# Substitutions in a minibinder against a bacterial methylated-DNA--[protein]-cysteine S-methyltransferase

The target was a bacterial methylated-DNA--[protein]-cysteine S-methyltransferase.

Target sequence: MSLKSTFLDTPLGSMLAISDEEKLYLLDFAESKGLERKIKILKVKTKLPIIDGNTKPISSVEKELKSYFDGNLQKFNTSLRLVGSEFQKLVWEKLMNVPYGETRSYFTQAKAVGKETAYRAVANANGANRFAIIIPCHRIINNNGELGGYGSGLHRKKWLIEHERKFTTN

Starting binder sequence: DGPTPEERRLQRQMGAAVRQYRRARDQGEPPAVREAYLDEQLRLAELLNPEGAPYLRRKLRELREDQ

Structure prediction before any mutation:
């Protein structure tokens, strides 16, 4: 049993996808600051080798990414395997409830996971996100409207927010 | 603001290198062909973000060592 990895091209740059034969484990920009750490965590937690190759989940997310960037997809259906702490999984699952084209504050996010006084821990879990775009940590911004952080660069965060707003019916 | 015209051009070249790598891999071409396309990906990534490609450097090193 092995995990397979493939780079995908997108308008925002190359993305690395990692999956088994059934579920996607990682989707992140190749230039993301934390990418090597996320891959190392996957290797440790799964105890599986990662080899170059394609899978049905990788092909599925590639098709969905093309539709997303064309403005024709708001919800991804590629099956995910969440690898992380129970707290990280809770944060990531709640993030998937933030609607396409909308944003929320870090404070509102922390409240949604029951940690309103520990927003820093929630922000750290956002940075550990294994699934750029699909789990929409880009939709979380500061209360004052400023972007906050994004491991793949604030230019990508801004682009994703504006892209989704552009294709949201008013 | 968004990417400059030069950045968009480099991103298109990156996309082509990614697709060429995948084609070479899927068609079973010699490892040197995949290496060339991965090296091109690294060159382009460094032009787009000089600090942003440590995983590509590692992958290229591993491919060369497996020769």
């Amino acid at each position: 049993m092995s995990l397979k990895s493939t780079f995908l091209d997108t308008p925002l740059g190359s993305m690395l996808a990692i999956s088994d034969e059934e579920k996607l484990y990682l989707l992140d920009f190749a230039e993301s600051k934390g990418l090597e750490r996320k891959i190392k965590i996957l290797k440790v937690k799964t105890k599986l080798p990662i080899i170059d190759g394609n899978t049905k989940p990788i092909s599925s997310v590639e098709k969905e990414l093309k539709s997303y960037f064309d403005g024709n997809l708001q919800k991804f259906n590629t099956s995910l395997r969440l690898v992380g702490s129970e707290f990280q999984k809770l944060v990531w699952e709640k993030l998937m409830n933030v609607p396409y084209g909308e944003t929320r504050s870090y404070f509102t996010q922390a409240k949604a996971v029951g940690k309103e006084t520990a927003y820093r821990a929630v922000a750290n879990a956002n940075g550990a996100n294994r699934f750029a775009i699909i789990i929409p940590c880009h939709r979380i911004i500061n209360n004052n409207g400023e972007l906050g952080g994004y491991g793949s660069g604030l230019h990508r965060k801004k682009w994703l927010i504006e892209h989704e707003r552009k294709f949201t019916t008013n | 603001d968004g990417p400059t015209p030069e950045e968009r051009r480099l991103q298109r070249q990156m996309g082509a290198a990614v697709r060429q790598y995948r084609r070479a891999r899927d068609q079973g071409e010699p490892p040197a062909v995949r290496e060339a396309y991965l090296d091109e990906q690294l060159r382009l990534a460094e032009l787009l973000n000089p600090e942003g490609a440590p995983y590509l450097r590692r992958k290229l090193r591993e491919l060369r060592e497996d020769q």

Every structure and every statement about binding here came from computational prediction, and none from measurement.

## Positions across the binder's helices

The first variant carried Q11R, in helix 1 of the binder. The starting design had no reliable placement on the target, so no partner could be assigned to Q11 or to any other binder residue. In a word, the prediction for Q11R was worse. The variant also lacked a reliable placement, leaving no contacts to explain the result.

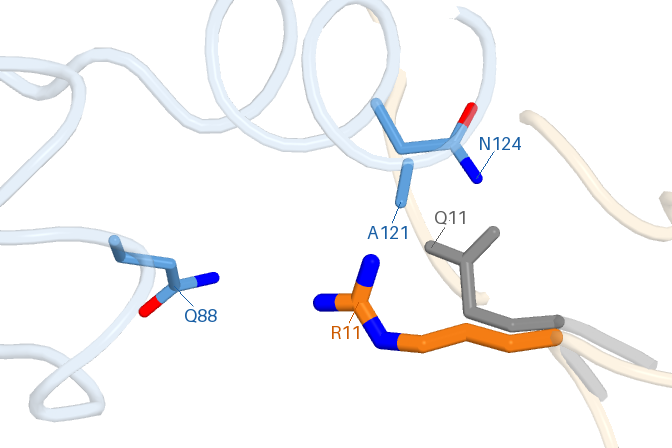
Q11R near target Q88, A121 and N124, with the old binder laid onto the new pose; in the close-ups, old side chains are gray, new ones orange and target residues blue. Each close-up shows one of several predicted models, with close polar atoms joined by dashes; the text goes by what most predictions agree on, which may be fewer bonds.

Y21F removed the hydroxyl from a tyrosine further along helix 1. This variant's predicted affinity fell below that of the starting design. Its position on the target was uncertain, so the loss could not be traced to a particular interaction.

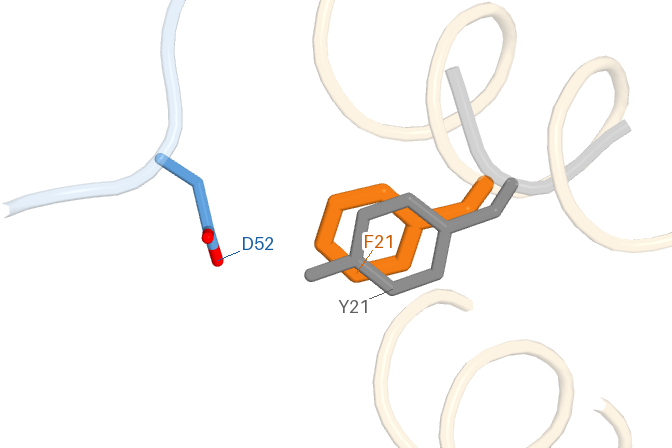
Y21F, shown with target D52.

R25K+A45G+R58K altered all three helices, exchanging two arginines for lysines and removing a methyl group from helix 2. The variant was assessed as a probably worse binder, again without a dependable pose. Glycine tends to destabilize helices, but its effect could not be separated from those of the lysines.

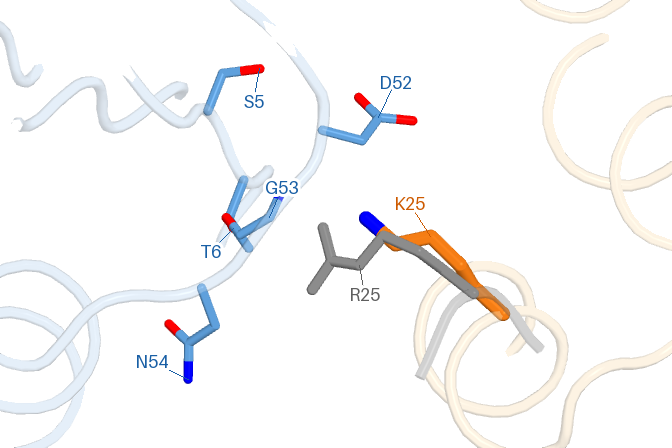
R25K, shown with target S5, T6, D52, G53 and N54.

Y21L+R22V+R58F replaced a tyrosine and two arginines, none with known partners, by hydrophobic residues. The predicted interaction with the target was weakened. The added nonpolar surface did not produce a well-defined complex.

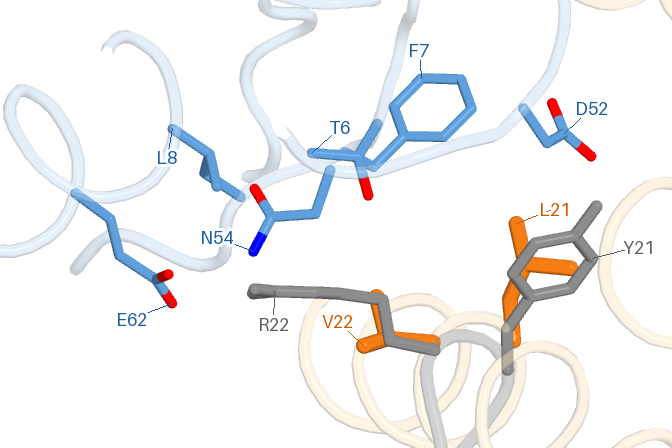
R22V and Y21L, shown with target T6, F7, L8, D52, N54 and E62.

Y21R+A45R+L48F introduced arginines into helices 1 and 2 and an aromatic ring near the end of helix 2. When it was modeled, the complex was destabilized relative to the start. The pose remained unresolved and offered no explanation.

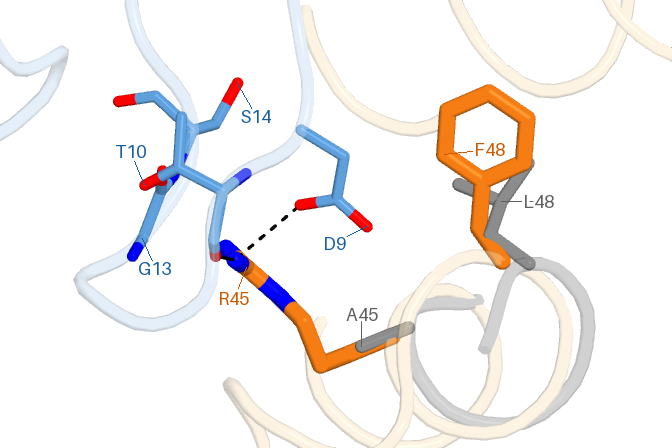
A45R and L48F near target D9, T10, G13 and S14, with the old binder laid onto the new pose.

V18I added a methylene to a branched side chain in helix 1 of the starting design. The computed verdict was worse. Neither the valine nor the isoleucine could be placed on the target with confidence.

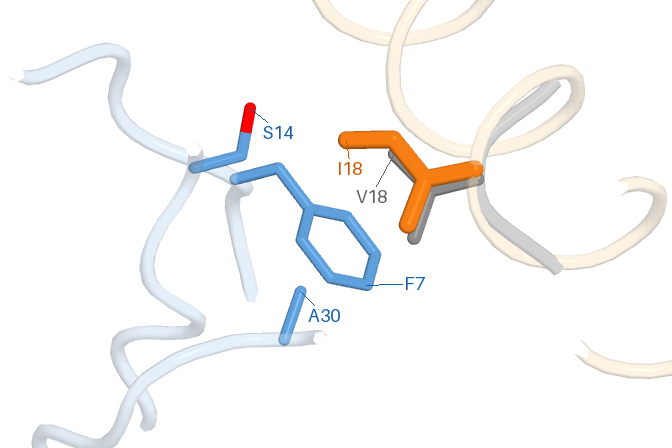
V18I near target F7, S14 and A30, with the old binder laid onto the new pose.

L48M+Y55F+R58K combined a substitution in helix 2 with two in helix 3, all at residues without assignable partners. Predicted affinity rose far above that of the start, and this variant became the best design so far. It had a defined pose, in which binder F55 packed against L35, E36 and I39 of a target helix and binder K58 formed a salt bridge with target E36. M48 made no consistent contact. A ring without a hydroxyl plausibly suited the leucine and isoleucine, with the lysine complementing the acid beside them, although no substitution was tested alone.

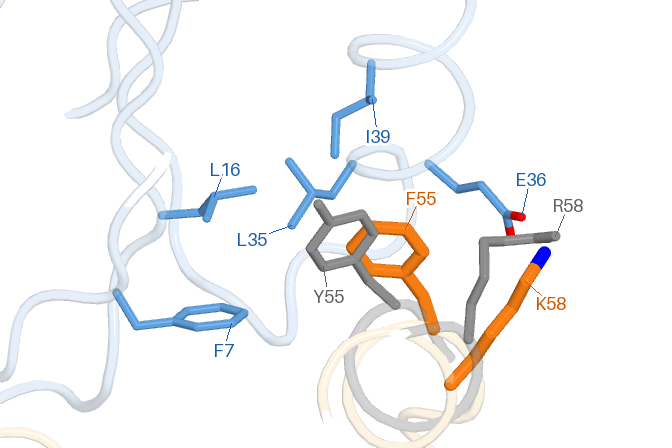
Y55F and R58K, shown with target F7, L16, L35, E36 and I39.

## The target's strands and neighboring helix

Q11R+V18I+F55Y was built on this new design. Binder Q11 had rested against target G13, V18 against the target strand residues F7, L8 and D9, and F55 against target L35, E36 and I39. The variant was judged a probably much worse binder, and the defined pose disappeared. Returning a hydroxyl to a largely hydrophobic contact may have contributed, but the other two substitutions could also have been responsible.

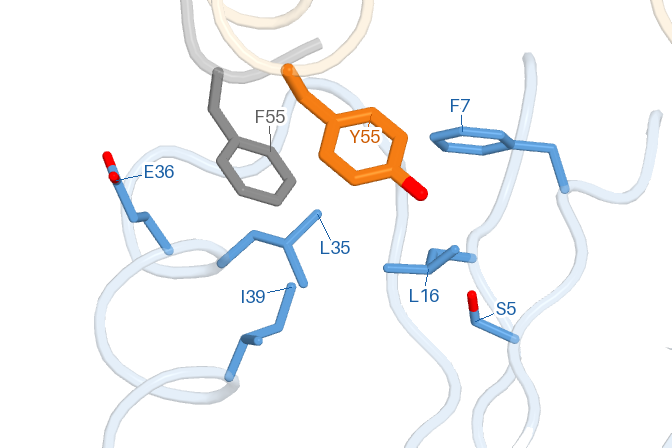
F55Y near target S5, F7, L16, L35, E36 and I39, with the variant laid onto the earlier design's pose.

R22W replaced a binder arginine that had packed on target T6 and formed a salt bridge with target E62. The modeled interaction was greatly weakened, and the binder could no longer be placed reliably. This substitution stood alone, so the loss belonged to position 22. Tryptophan cannot pair with a carboxylate as arginine does, and its rigid bulk may also have fitted poorly beside the strand.

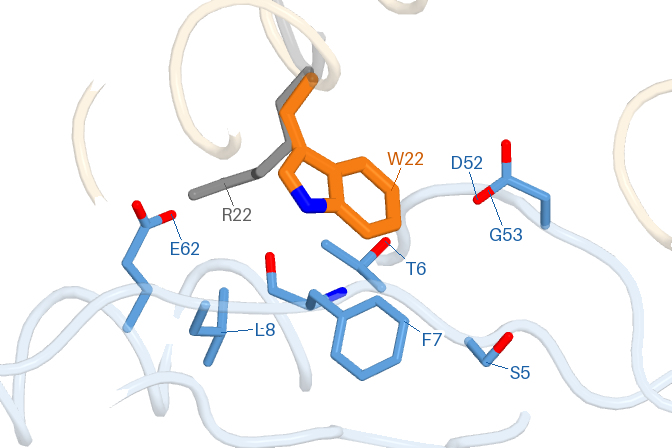
R22W near target S5, T6, F7, L8, D52, G53 and E62, with the variant laid onto the earlier design's pose.

Y21L+F55Y+L63M changed two binder residues that had packed on target D52, namely Y21, which also hydrogen-bonded to it, and L63. It again altered F55, the ring against target L35, E36 and I39. The predicted complex was destabilized. In a shifted pose, binder L21 only grazed target D52, Y55 lay on target E36, I39 and K40, and M63 moved to target P49, I50 and I51. Binder M14 gained packing on target F7 and S14, but L56 lost target F7 and A30, and R22 lost target T6. The tyrosine's move from L35 toward K40 was consistent with a hydroxyl favoring more polar surroundings.

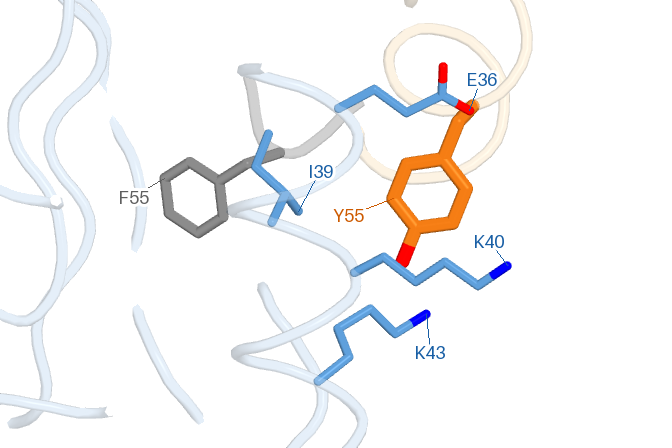
F55Y near target E36, I39, K40 and K43, with the old binder laid onto the new pose.

In R19K+R25Y+L56A, all three original residues had been engaged. Binder R19 had packed on target D9 and formed a salt bridge with it. R25 had hydrogen-bonded to target T6, packed on D52 and G53, and paired with the charge of D52, while binder L56 had covered target F7 and A30. The prediction was, in short, much worse. K19 kept the salt bridge, but Y25 merely brushed target N54 and A56 had no stable partner. The pose moved, breaking the bridge between binder K58 and target E36. Losing polar and hydrophobic anchors together probably accounted for the size of the decline.

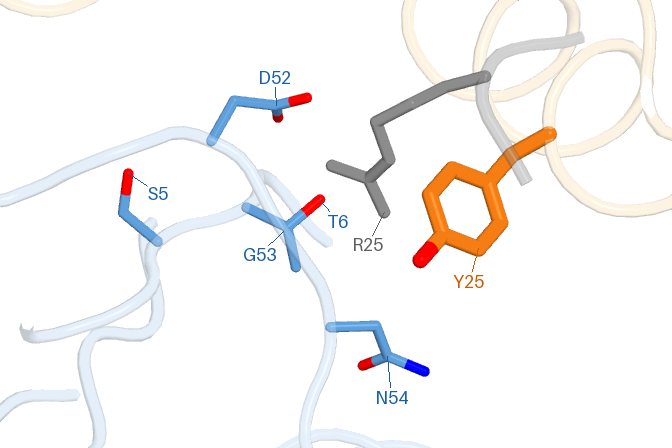
R25Y, shown with target S5, T6, D52, G53 and N54.

Q11N+K59S+L60A shortened three binder side chains. Q11 had contacted target G13, K59 had packed on target F7, and L60 had lightly touched the same ring. Predicted affinity sank below that of the best design so far. N11 hydrogen-bonded to target E31, S59 just reached target I50, and A60 made no steady contact. The binder shifted, and its R19, R22 and R25 lost contacts with target D9 and T6. The small residues probably left target F7 poorly covered by helix 3, and new packing from binder M14 did not appear to compensate.

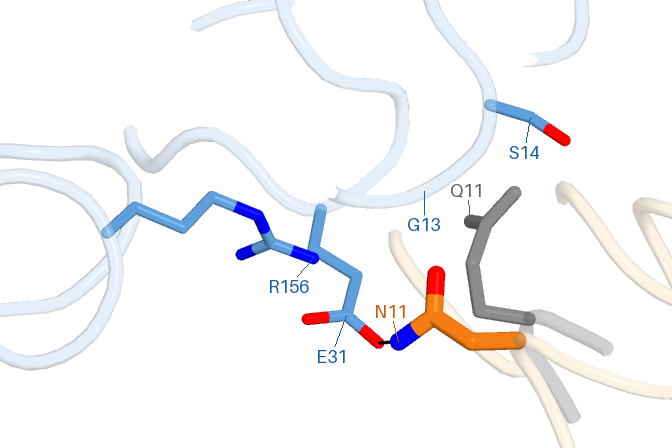
Q11N near target G13, S14, E31 and R156, with the old binder laid onto the new pose.

D1E+R19Q+L63F altered the binder's first residue, which had grazed target K158, together with R19, the partner of target D9, and L63, which lay on target D52. This variant was rated a probably far worse binder, and it had no dependable pose. Neutral glutamine could not retain the salt bridge to D9, and phenylalanine may have been too bulky at position 63, but their contributions were not separable.

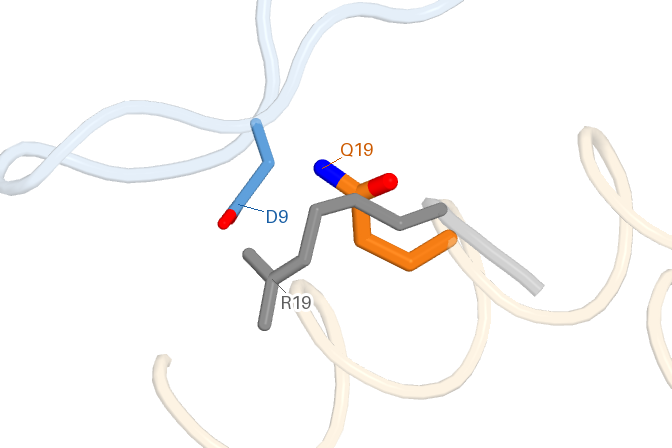
R19Q, shown with target D9.

## The target's F7 region and flanking acidic residues

Y21F+K58R+K59V removed the binder hydroxyl at the Y21 contact with target D52, restored arginine where K58 had paired with target E36, and replaced the lysine lying on target F7. The predicted interaction was strengthened, and all three substitutions were carried forward. F21 still packed on target D52, R58 added packing to its salt bridge with target E36, and V59 settled against target L35, E36 and I39.

The pose shifted as well. Binder F55 moved to target S32 and K33, binder L38 reached target F7, and binder N49 hydrogen-bonded to target E31, while the salt bridge from binder R25 to target D52 was lost. Valine plausibly suited the hydrophobic face of the target helix, although its contribution was not isolated. Y21F alone had lowered the prediction for the starting design, so it was not a generally favorable change.

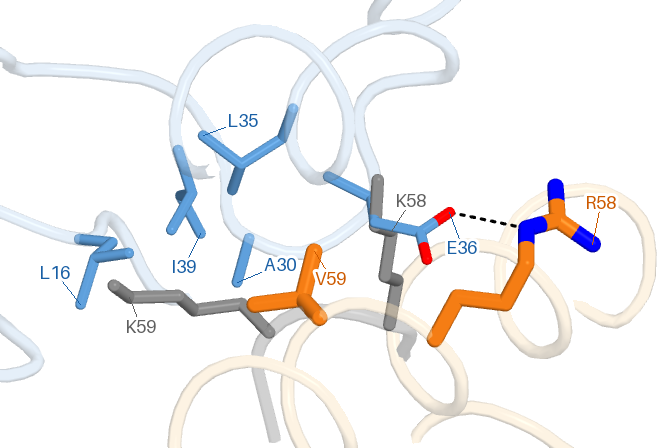
K59V and K58R near target L16, A30, L35, E36 and I39, with the old binder laid onto the new pose.

G15F+V18S+R22K changed the face of binder helix 1. G15 had lain just within reach of target D9, V18 had packed on target F7, L8 and D9, and R22 had engaged target T6 and E62. When modeled, the complex was less stable than that of the best design so far. F15 packed on target D9, S18 hydrogen-bonded to it, and K22 bonded to the backbone of target F7. However, position 22 no longer paired with target E62, binder R19 lost its bridge to target D9, and binder L38 and L56 lost packing. The new hydrogen bonds were apparently a poor exchange for hydrophobic contact and charge pairing.

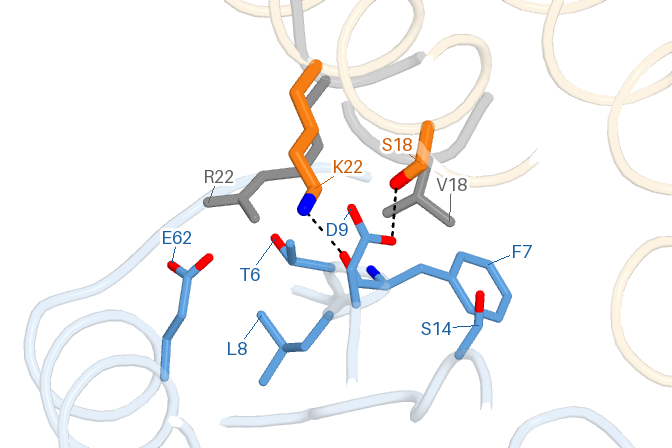
R22K and V18S, shown with target T6, F7, L8, D9, S14 and E62.

V18I was next tested alone on the best design so far, where the valine lay on target F7, L8 and D9. The one-word prediction was better, and the substitution was retained. I18 kept those contacts and extended to target S14, suggesting that the extra methylene filled available space along the strands. The same substitution had fared worse in the starting design and in Q11R+V18I+F55Y, so its benefit seemed to depend on the surrounding residues and the pose.

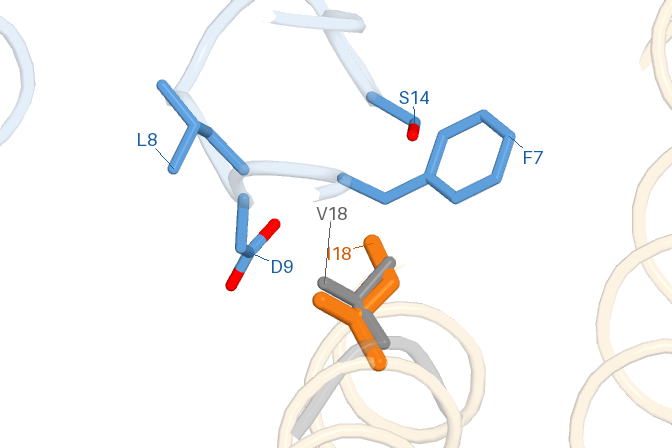
V18I, shown with target F7, L8, D9 and S14.

Q11R+L47A+F55Y changed two binder residues that had no consistent target contact, Q11 and L47, along with F55, which packed on target S32 and K33. Predicted affinity fell far below that of the best design so far. R11 formed a salt bridge with target E31 and a hydrogen bond with target H155, but came close to the like charge of target R156. Y55 made a backbone hydrogen bond to target E36, and A47 remained without a partner. As the pose shifted, binder R22 and R25 lost their hold on target T6, and R25 also left target D52. Charge repulsion and displacement from the strands may have outweighed the new bonds.

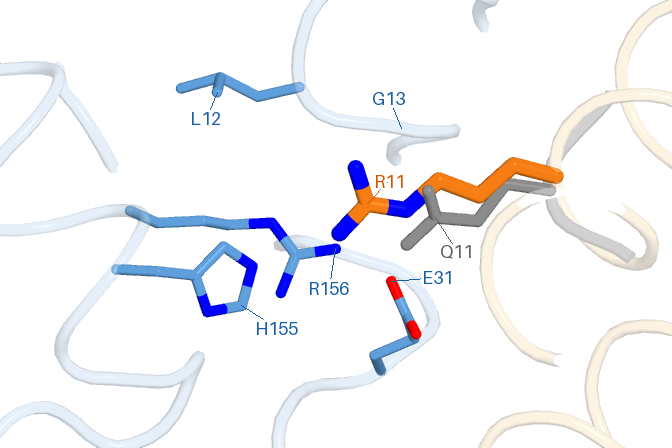
Q11R near target L12, G13, E31, H155 and R156, with the old binder laid onto the new pose.

## The interface as a whole

The best design overall carried V18I+Y21F+L48M+Y55F+K59V, with position 58 returned to its original arginine. It was predicted to bind far better than the start and had a confidently modeled interface.

Final binder sequence: DGPTPEERRLQRQMGAAIRQFRRARDQGEPPAVREAYLDEQLRLAELMNPEGAPFLRRVLRELREDQ

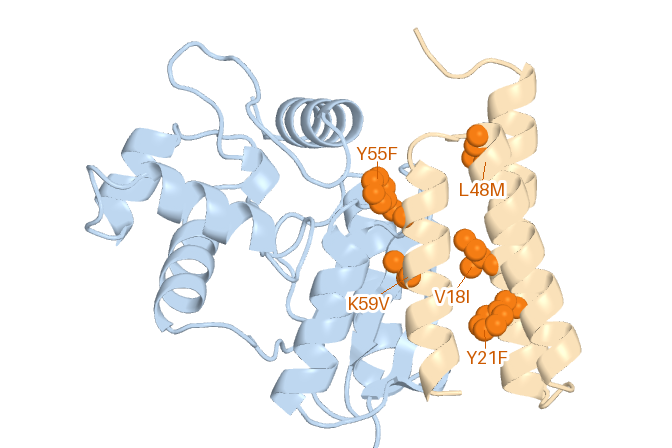
The whole final complex, with the target pale blue, the binder pale orange and side chains that differ from the start as orange spheres.

The predictions favored hydrophobic coverage of target F7 and the adjacent helix. Binder I18, L38, L60 and L63 surrounded F7, while V59 lay on target L35, E36 and I39, and L63 also reached target L16 and I39. Binder F55 and L56 covered the target loop from A30 to K33, and F21 rested on target D52. Isoleucine at position 18 was the only gain isolated by a single substitution.

Around this core, the predictions favored arginines facing the target's acids: binder R19 against D9, R22 against E62 and R58 against E36, with R25 holding target T6, D52 and G53. The binder's own acids, E62 and D66, paired with target K43, although binder E62 also lay near the like charge of target E36. Hydrogen bonds from binder N49 to target E31, and from binder D66 and Q67 to the target backbone around I50, completed the edges.

The clearest substitution to avoid was tryptophan at binder position 22. Every variant that introduced arginine at 11 or restored tyrosine at 55 was also predicted to bind less well, though the tyrosine was never tested alone. With the same caution about combined substitutions, the predictions disfavored small residues at 18, 56, 59 and 60, and removal of the positive charges at 19 and 25.